The starting design is a 112-residue nanobody modelled against ATP synthase subunit delta from Winkia, possibly a single domain of that protein.

Target sequence: MRASSAATREAGRKVLKDGVPSAWQQMQDVASDLFSVADLVKQNPGLARALTDPARSAEDKVALAKDVFSEKTHPLAQAILNELVSGRFSSENDLSHALEDIASDGQFYWAASEGKLEQVAQELFNVTQLLQKERELRNALSDSSESRASRRAQLVQTLFAHAVSPQALTLLQRASAYPREGSLLATLRRYAQRASQLRDRKLVTVEAPQELEPAQLERLHNILRNRYGRDVDLNVSIVPSLIGGLRIHTSSHITDGTVRNALARTRERLAG

Starting nanobody: EVQLVESGGGLVQAGGSLRLSCVASGIGASLNAMAWYRQPPGNERDWVATILPNEPYYADSVKGRFTVSRDNAKNTLYLQMNSLEPEDTATYYCWDIKRNIWGQGTLVTVSS

Computed backbone of the complex, before any changes:
């Protein structure tokens, strides 16, 4: 993927990332809808050309994307598509490639929402290892004919549905049907690398007595990012019985001292 | 539910013309974003043309010879095929992009 297309993809990835806190419980739908949009764009070169045409205004391309997809597409998935079509692509195929990449991120966020991101990463690794050793099986899943893409996806279902999570199964089906760089194994290794990257972010869990407003979430996110000196992912749980504001913890250990100071400053500003 | 039915296929000699129709029927059967595909004998389905609300797009192999159009009052998509060549022999399908619905196809045979 060339530099301009990659920059546009990264802008779309940011929209997904920023939307995760609000869509946490809907990540399956977001990921599924992104794959569906990618499929429709792959299947229609005319639509792909219209949505990536540098001579069309961003406003016209967004309007077309909304007209075709908005009735059937989760609002976050639509927002990602709108961001992508507003940017620059080096070729019409790069739109579907960007959608595919972001949809796979969504699959990993869905896994994380169910506490299964590490499990999904391990399942992908195990299948990759199996396919390295089993040449005939690998060849059956790697037939590059587009006419047989659905057959390859069905074969993945038959072989692996009982052995892996739904999130991993979907990614295996995508890798077999639509391999990147012409290789099933390369596509699977790319997924495993991405899952590892997503796991290294600081997960911060916030328990609140009621839902936080978007502005409160943004302030809290900034406080925690500054506090930890690295990117953070917020997971907000509603605990109606909680007394005295917010409870914040990380997976590694208690940090209440410094987080309590940040919360106290926030409380003082709201009172003052 | 929306259904698509193609018609107008047949046998034609090279250099000839043919007009295909695709009628959309059912509740909400308005035409918006539509496409034509073709499947040559023994080959994969190939994109032919797409018509979006504001403009058409064509595959390079048919550009200048084929014209896609629609009549929204009749919910009918058309493909006018001129200067036909034996390589245009295929089953032609219409596709409703928004609904992801295909027709059953109509066979076009171009004899040399």
């Amino acid at each position: 993927m060339r530099a301009s297309s990659a920059a546009t993809r990264e802008a779309g990835r940011k929209v997904l990332k920023d939307g995760v806190p609000s869509a946490w419980q809907q990540m399956q739908d977001v990921a599924s809808d992104l794959f569906s949009v990618a499929d429709l764009v792959k299947q229609n070169p005319g639509l792909a050309r219209a949505l990536t045409d540098p001579a069309r205004s961003a406003e016209d391309k967004v309007a077309l994307a909304k007209d075709v997809f908005s009735e059937k597409t989760h609002p976050l998935a639509q927002a990602i598509l709108n961001e992508l079509v507003s940017g620059r692509f080096s070729s019409e195929n790069d739109l579907s490639h960007a959608l595919e990449d972001i949809a796979s991120d969504g699959q990993f966020y869905w896994a994380a929402s169910e506490g299964k991101l590490e499990q999904v990463a391990q399942e992908l690794f195990n299948v990759t290892q199996l396919l390295q050793k089993e040449r005939e099986l690998r060849n059956a899943l790697s037939d590059s004919s587009e006419s047989r893409a659905s057959r390859r996806a069905q074969l993945v279902q038959t072989l692996f549905a009982h052995a892996v999570s739904p999130q991993a199964l979907t990614l295996l089906q995508r890798a077999s049907a639509y391999p990147r760089e012409g290789s099933l194994l390369a596509t699977l290794r790319r997924y495993a690398q991405r899952a590892s990257q997503l796991r290294d972010r600081k997960l911060v869990t916030v328990e609140a007595p009621q839902e936080l407003e978007p502005a409160q979430l943004e302030r809290l996110h900034n406080i925690l990012r500054n506090r930890y000196g690295r990117d953070v992912d917020l997971n907000v749980s509603i605990v109606p019985s909680l007394i005295g504001g917010l409870r914040i913890h990380t997976s590694s250990h208690i940090t209440d001292g410094t987080v309590r100071n940040a919360l106290a400053r926030t409380r003082e500003r709201l009172a003052g | 539910e929306v259904q698509l039915v193609e018609s107008g296929g047949g046998l034609v000699q090279a250099g000839g013309s043919l007009r295909l129709s695709c009628v959309a029927s059912g509740i909400g059967a308005s035409l918006n974003a539509m496409a034509w595909y073709r499947q040559p004998p023994g080959n994969e389905r190939d994109w032919v043309a797409t018509i979006l609300p504001n403009e058409p797009y064509y595959a390079d192999s048919v550009k200048g010879r084929f014209t896609v159009s629609r009549d929204n009052a009749k919910n009918t998509l058309y493909l006018q095929m001129n200067s036909l060549e034996p390589e245009d022999t295929a089953t032609y399908y219409c596709w409703d992009i928004k609904r992801n619905i295909w027709g059953q196809g109509t066979l076009v045979t171009v004899s040399s």

Residues are numbered sequentially along each chain, not by an antibody scheme. All structures and effects on binding described here come from computation rather than experiment.

The nanobody sits against a largely helical surface. Its framework residues Tyr37 and Trp47, with Thr50, Tyr57 and Tyr58 of CDR2 and Trp95 and Ile97 of CDR3, meet the target between Leu40 and Ala50. Nearby, its Glu55 pairs with target Arg56, Asn32 with target Asp67, and Lys98 with target Glu71. Each step makes one substitution in the template, meaning the best design so far, and is judged against it.

## Step 1: Tyr57Leu

The Tyr57Leu variant, modelled in complex with the target, is seemingly a weaker binder. In the template, this CDR2 tyrosine lies against target Gly46, Arg49 and Ala50 and hydrogen-bonds to Arg56. Leucine has neither the flat ring nor the hydroxyl, which may explain the loss, although the variant cannot be placed reliably enough to read its contacts. Tyr57 stays.

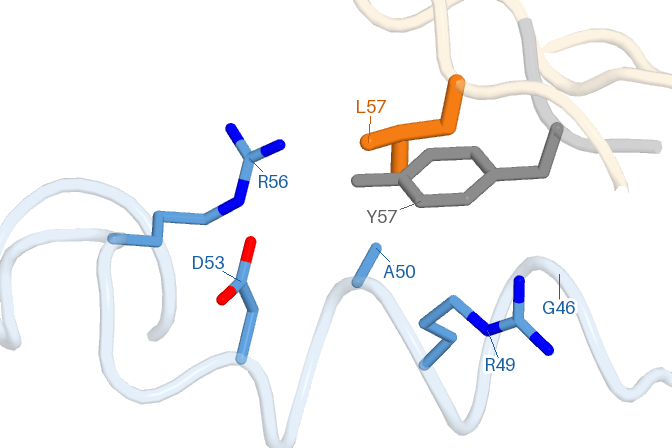
Tyr57Leu near target Gly46, Arg49, Ala50, Asp53 and Arg56, with the old side chain gray, the new one orange and target residues blue. In every panel, a dashed line is a polar contact in that particular model; the description keeps to bonds found in a majority of the models.

## Step 2: Lys98Arg

Lys98Arg is predicted to leave the stability of the complex essentially unchanged. The CDR3 lysine forms a salt bridge with target Glu71, whereas arginine pairs with Asp67 and rests against Val68. Elsewhere, binder Glu44 loses its hydrogen bond to target Ser145. One acidic partner seems about as useful as the other, and the template keeps lysine.

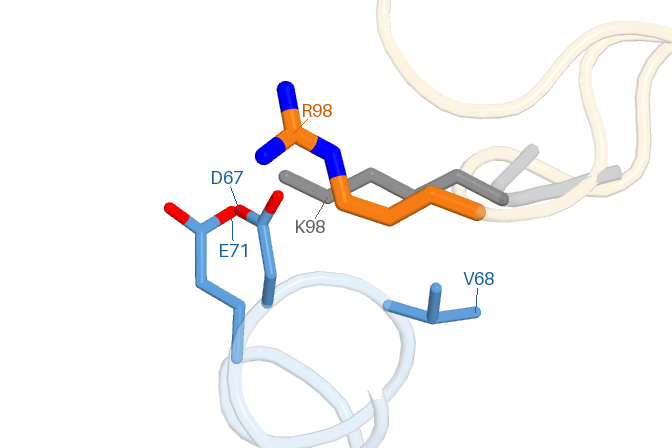
Lys98Arg beside target Asp67, Val68 and Glu71.

## Step 3: Glu55Asp

What Glu55Asp produces is tighter predicted binding. In CDR2, glutamate bridges to target Arg56 but also lies near the negatively charged Asp53. Aspartate, one methylene shorter, keeps the salt bridge without that close approach. Relief of repulsion is the likely benefit, and it comes despite the loss of the hydrogen bond from binder Glu44 to target Ser145. Asp55 enters the template.

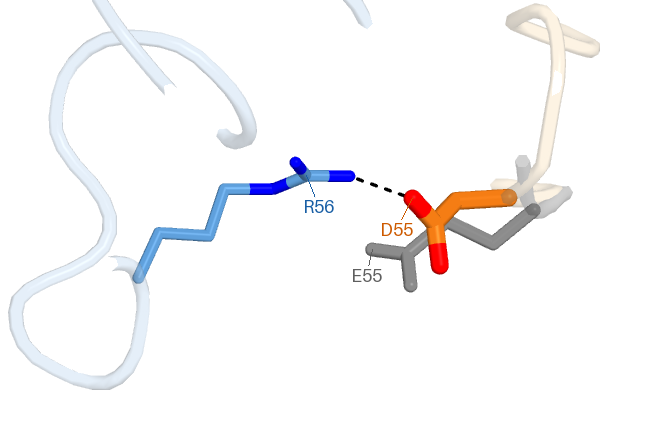
Glu55Asp beside target Arg56.

## Step 4: Ile97Tyr

Modelled with the target, the Ile97Tyr variant seems no different as a binder. The CDR3 isoleucine touches target Leu40 and Asn44. Tyrosine gives up Leu40, keeps Asn44, reaches Leu47 and Val68, and hydrogen-bonds to the Leu47 backbone.

Other contacts shift too. Binder Leu52 gains contact with target Arg56, and binder Tyr57 gains target Asp53 while leaving Gly46. Binder Tyr37 and Trp95 both lose their hold on target Gln43. The gains and losses plausibly cancel, and the substitution is not carried forward.

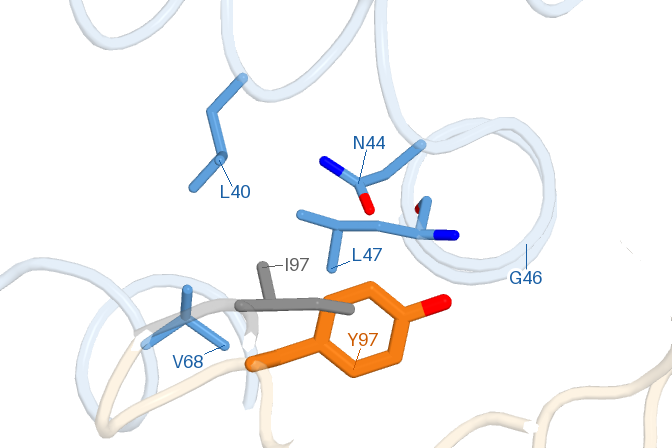
Ile97Tyr among target Leu40, Asn44, Gly46, Leu47 and Val68.

## Step 5: Lys98His

Lys98His is computed to destabilize the complex severely. In the current template, lysine bridges to target Glu71 and hydrogen-bonds to the Asp67 backbone, while its own backbone bonds to Lys72. The histidine variant has no dependable pose. Since arginine was tolerated, the site probably needs reach and positive charge, which the shorter, mostly neutral histidine supplies poorly. Lys98 remains.

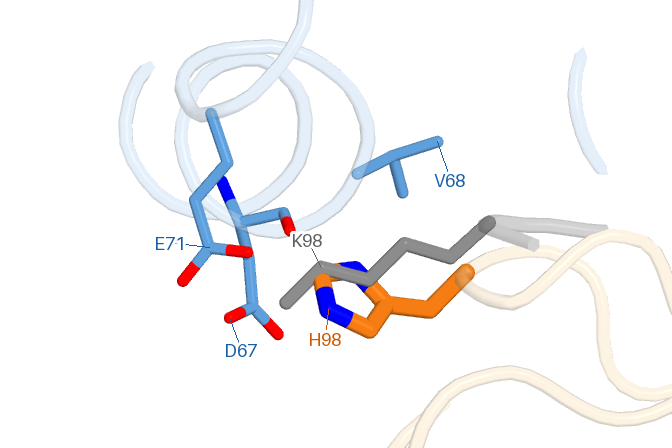
Lys98His beside target Asp67, Val68 and Glu71.

## Step 6: Ile97Val

Ile97Val yields weaker predicted binding. Where isoleucine nestles against target Leu40 and Asn44, valine only grazes those residues and Val68. Binder Lys98 gains a salt bridge to target Asp67, but apparently this cannot make up for the looser fit left by removing one carbon. The template is unchanged.

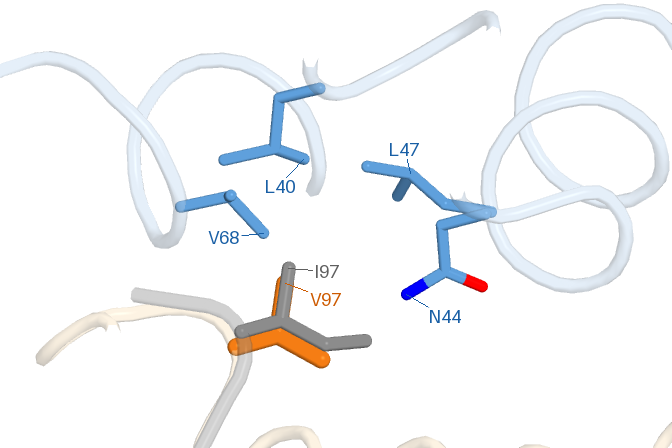
Ile97Val among target Leu40, Asn44, Leu47 and Val68.

## Step 7: Ala33Phe

The Ala33Phe variant appears in the model to be a much stronger binder. Alanine in CDR1 scarcely reaches target Val68, while phenylalanine lies against both Asp67 and Val68. Two polar links disappear: binder Asn32 to target Asp67, and binder Lys98 to target Glu71. Covering the helix with a large nonpolar ring seems to be worth more than these bonds, for which water can compete. Phe33 joins the template.

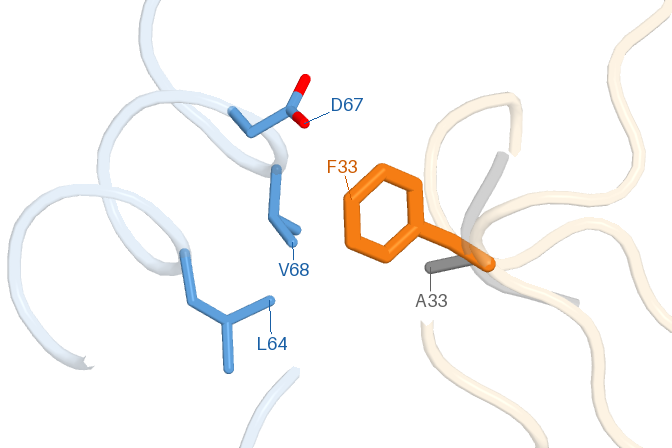
Ala33Phe near target Leu64, Asp67 and Val68.

## Step 8: Leu52Gln

Leu52Gln is expected to make the complex far less stable. This CDR2 leucine makes a hydrophobic contact with target Leu64, and with glutamine no trustworthy pose emerges. A likely reason is that a polar amide pays to shed its water and finds no hydrogen-bonding partner in a leucine side chain. Leu52 is retained.

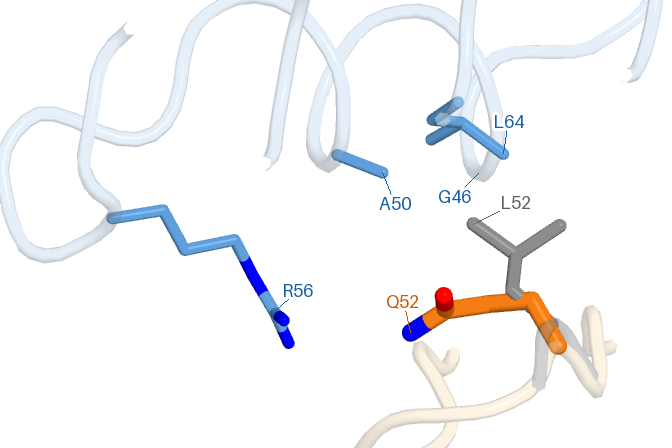
Leu52Gln near target Gly46, Ala50, Arg56 and Leu64.

## Step 9: Thr50Ser

The computed result of Thr50Ser is weaker binding. Threonine in CDR2 hydrogen-bonds to target Asn44 and fits against Asn44 and Gly46. Serine preserves the bond but loses the packing, which points to threonine's methyl group as a useful space filler. Thr50 stays.

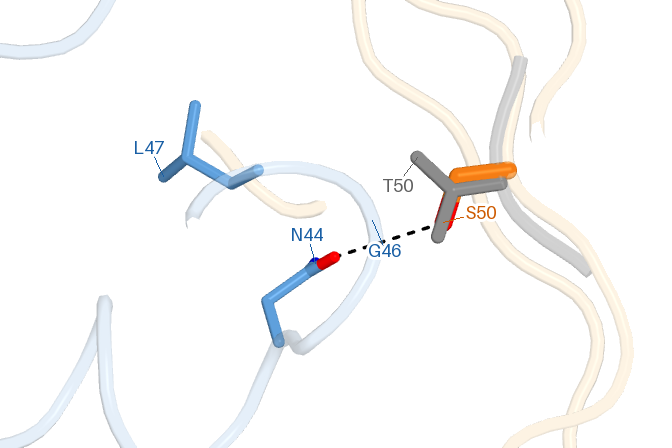
Thr50Ser beside target Asn44, Gly46 and Leu47.

## Step 10: Ile97Phe

Modelled in the complex, the Ile97Phe variant is seemingly a stronger binder. Phenylalanine keeps isoleucine's contacts with target Leu40 and Asn44 and extends to Leu47 and Val68. Binder Glu44 also gains a salt bridge to target Arg148.

The ring appears to fill this mostly hydrophobic site. Tyrosine may have missed that benefit because accommodating its hydroxyl shifted other contacts, though it was tested before Phe33 was present. Phe97 is carried forward.

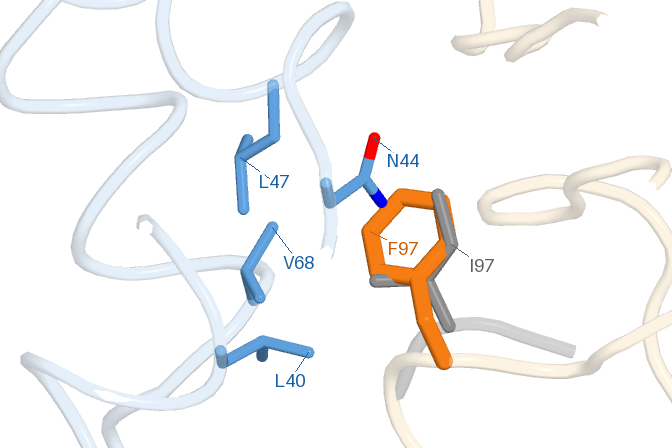
Ile97Phe among target Leu40, Asn44, Leu47 and Val68.

## Step 11: Pro56Thr

Pro56Thr leaves the predicted stability of the complex about where it was. Neither residue at this CDR2 position makes lasting contact with the target, even though both neighbors do. Proline's rigidity does not seem essential here, but with nothing gained the template keeps it.

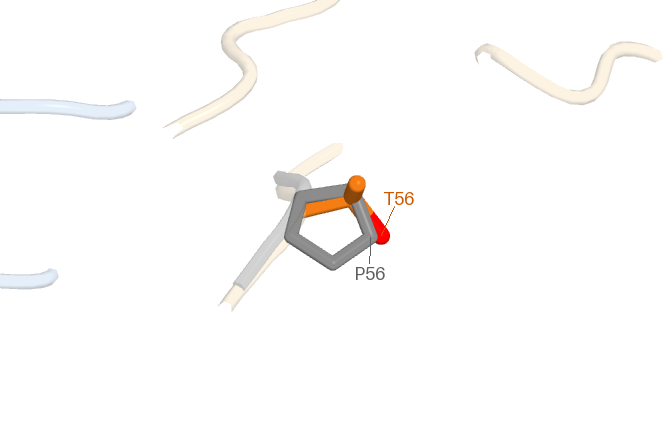
Pro56Thr, with no target residue close enough to be drawn.

## Step 12: Tyr57Lys

Tyr57Lys produces much weaker predicted binding. It removes the ring that covers target Gly46, Arg49 and Ala50, along with the hydrogen bond to Arg56, and the variant's placement is uncertain. Both leucine and lysine lack that ring, and lysine may also be repelled by the two arginines. Tyr57 stays again.

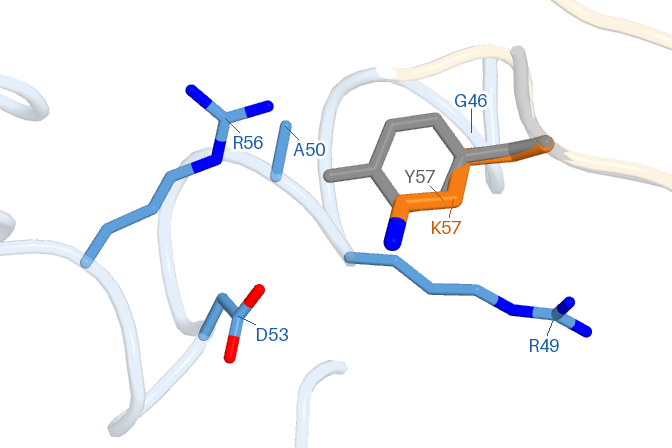
Tyr57Lys, laid onto the template's pose, near target Gly46, Arg49, Ala50, Asp53 and Arg56.

## Step 13: Phe33Ala

The Phe33Ala variant is, by the model, a far weaker binder. Packing against target Asp67 and Val68 shrinks to a marginal touch on Val68, and a new contact between binder Leu52 and target Leu47 does not compensate. This reversal suggests that the CDR1 ring still matters with Phe97 in place, so Phe33 is kept.

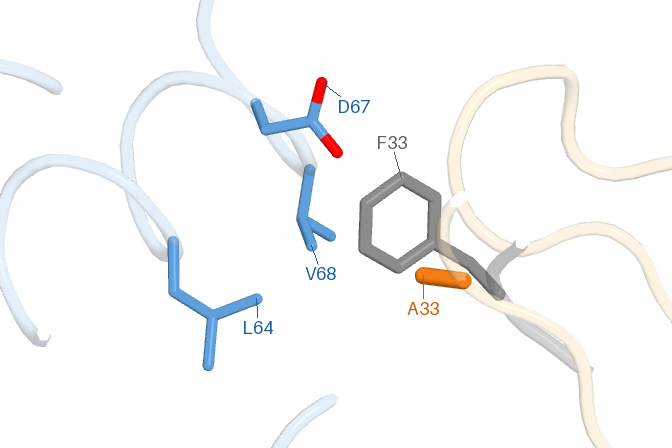
Phe33Ala near target Leu64, Asp67 and Val68.

## Step 14: Phe97Leu

Phe97Leu is predicted to destabilize the complex. Phenylalanine sits snugly among target Leu40, Asn44, Leu47 and Val68, but leucine only brushes the first three. The bridge from binder Glu44 to target Arg148 also disappears. As with valine, hydrophobicity without enough bulk seems insufficient. Phe97 remains.

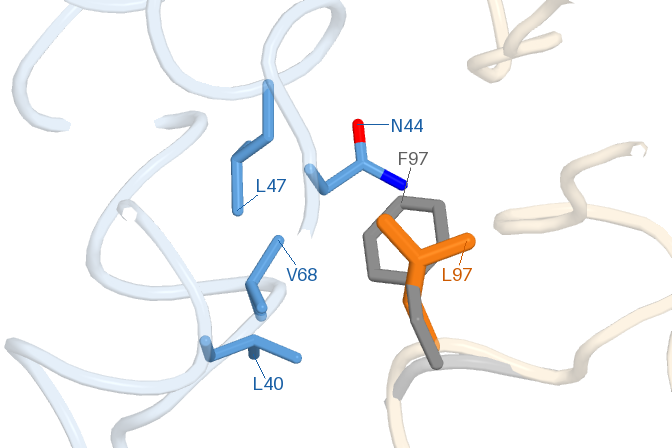
Phe97Leu among target Leu40, Asn44, Leu47 and Val68.

## Step 15: Asn54Thr

What Asn54Thr produces is essentially unaltered binding in the model. The CDR2 asparagine has no persistent target contact, whereas threonine hydrogen-bonds to target Arg56. However, binder Asp55 and Tyr57 lose their bonds to that arginine, and binder Lys98 loses its salt bridge to target Asp67. The new bond seems merely to replace others, and Asn54 is kept.

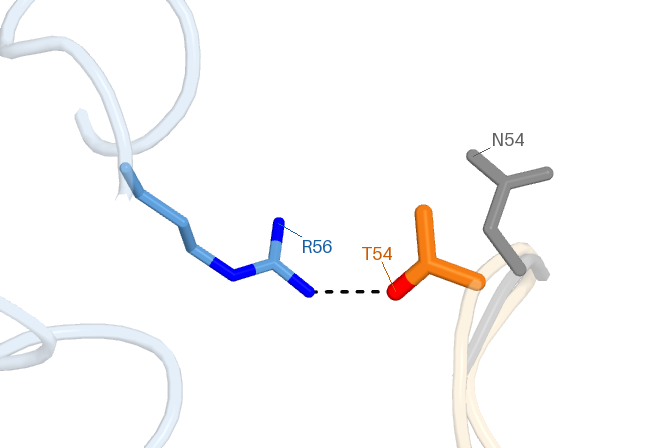
Asn54Thr beside target Arg56.

## The resulting design

The best design overall is Ala33Phe/Glu55Asp/Ile97Phe. Its interface is modelled with confidence, and it is predicted to bind much more strongly than the starting nanobody.

Final nanobody: EVQLVESGGGLVQAGGSLRLSCVASGIGASLNFMAWYRQPPGNERDWVATILPNDPYYADSVKGRFTVSRDNAKNTLYLQMNSLEPEDTATYYCWDFKRNIWGQGTLVTVSS

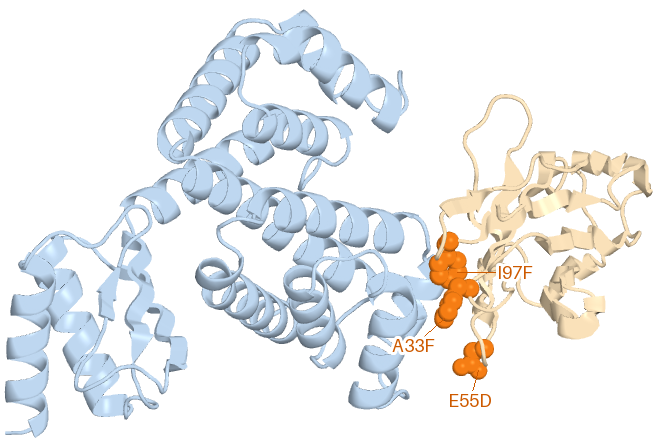
The final complex, with the target pale blue, the binder pale orange and the side chains that differ from the start as orange spheres.

## What this target wants

The predictions favor close packing on the target's helices. That means a bulky ring at binder position 33 against target Asp67 and Val68, and phenylalanine at 97 among target Leu40, Asn44, Leu47 and Val68. They also favor nonpolar Leu52 against target Leu64, Tyr57 across target Gly46, Arg49 and Ala50, and Thr50, with both hydroxyl and methyl, at target Asn44 and Gly46. Binder Tyr37, Trp47, Tyr58 and Trp95 also contact the target, but were never varied.

Among charged residues, the models prefer a short acid at binder position 55, which pairs with target Arg56 while staying clear of Asp53. They also prefer a long, positive side chain at 98, near target Asp67 and Glu71. Binder positions 54 and 56 tolerate threonine without benefit.

The changes predicted to hurt are smaller side chains at binder positions 33, 50 and 97, a polar amide at 52, loss of the ring at 57, and histidine at 98. A new hydrogen bond offers little when it displaces contacts already in place.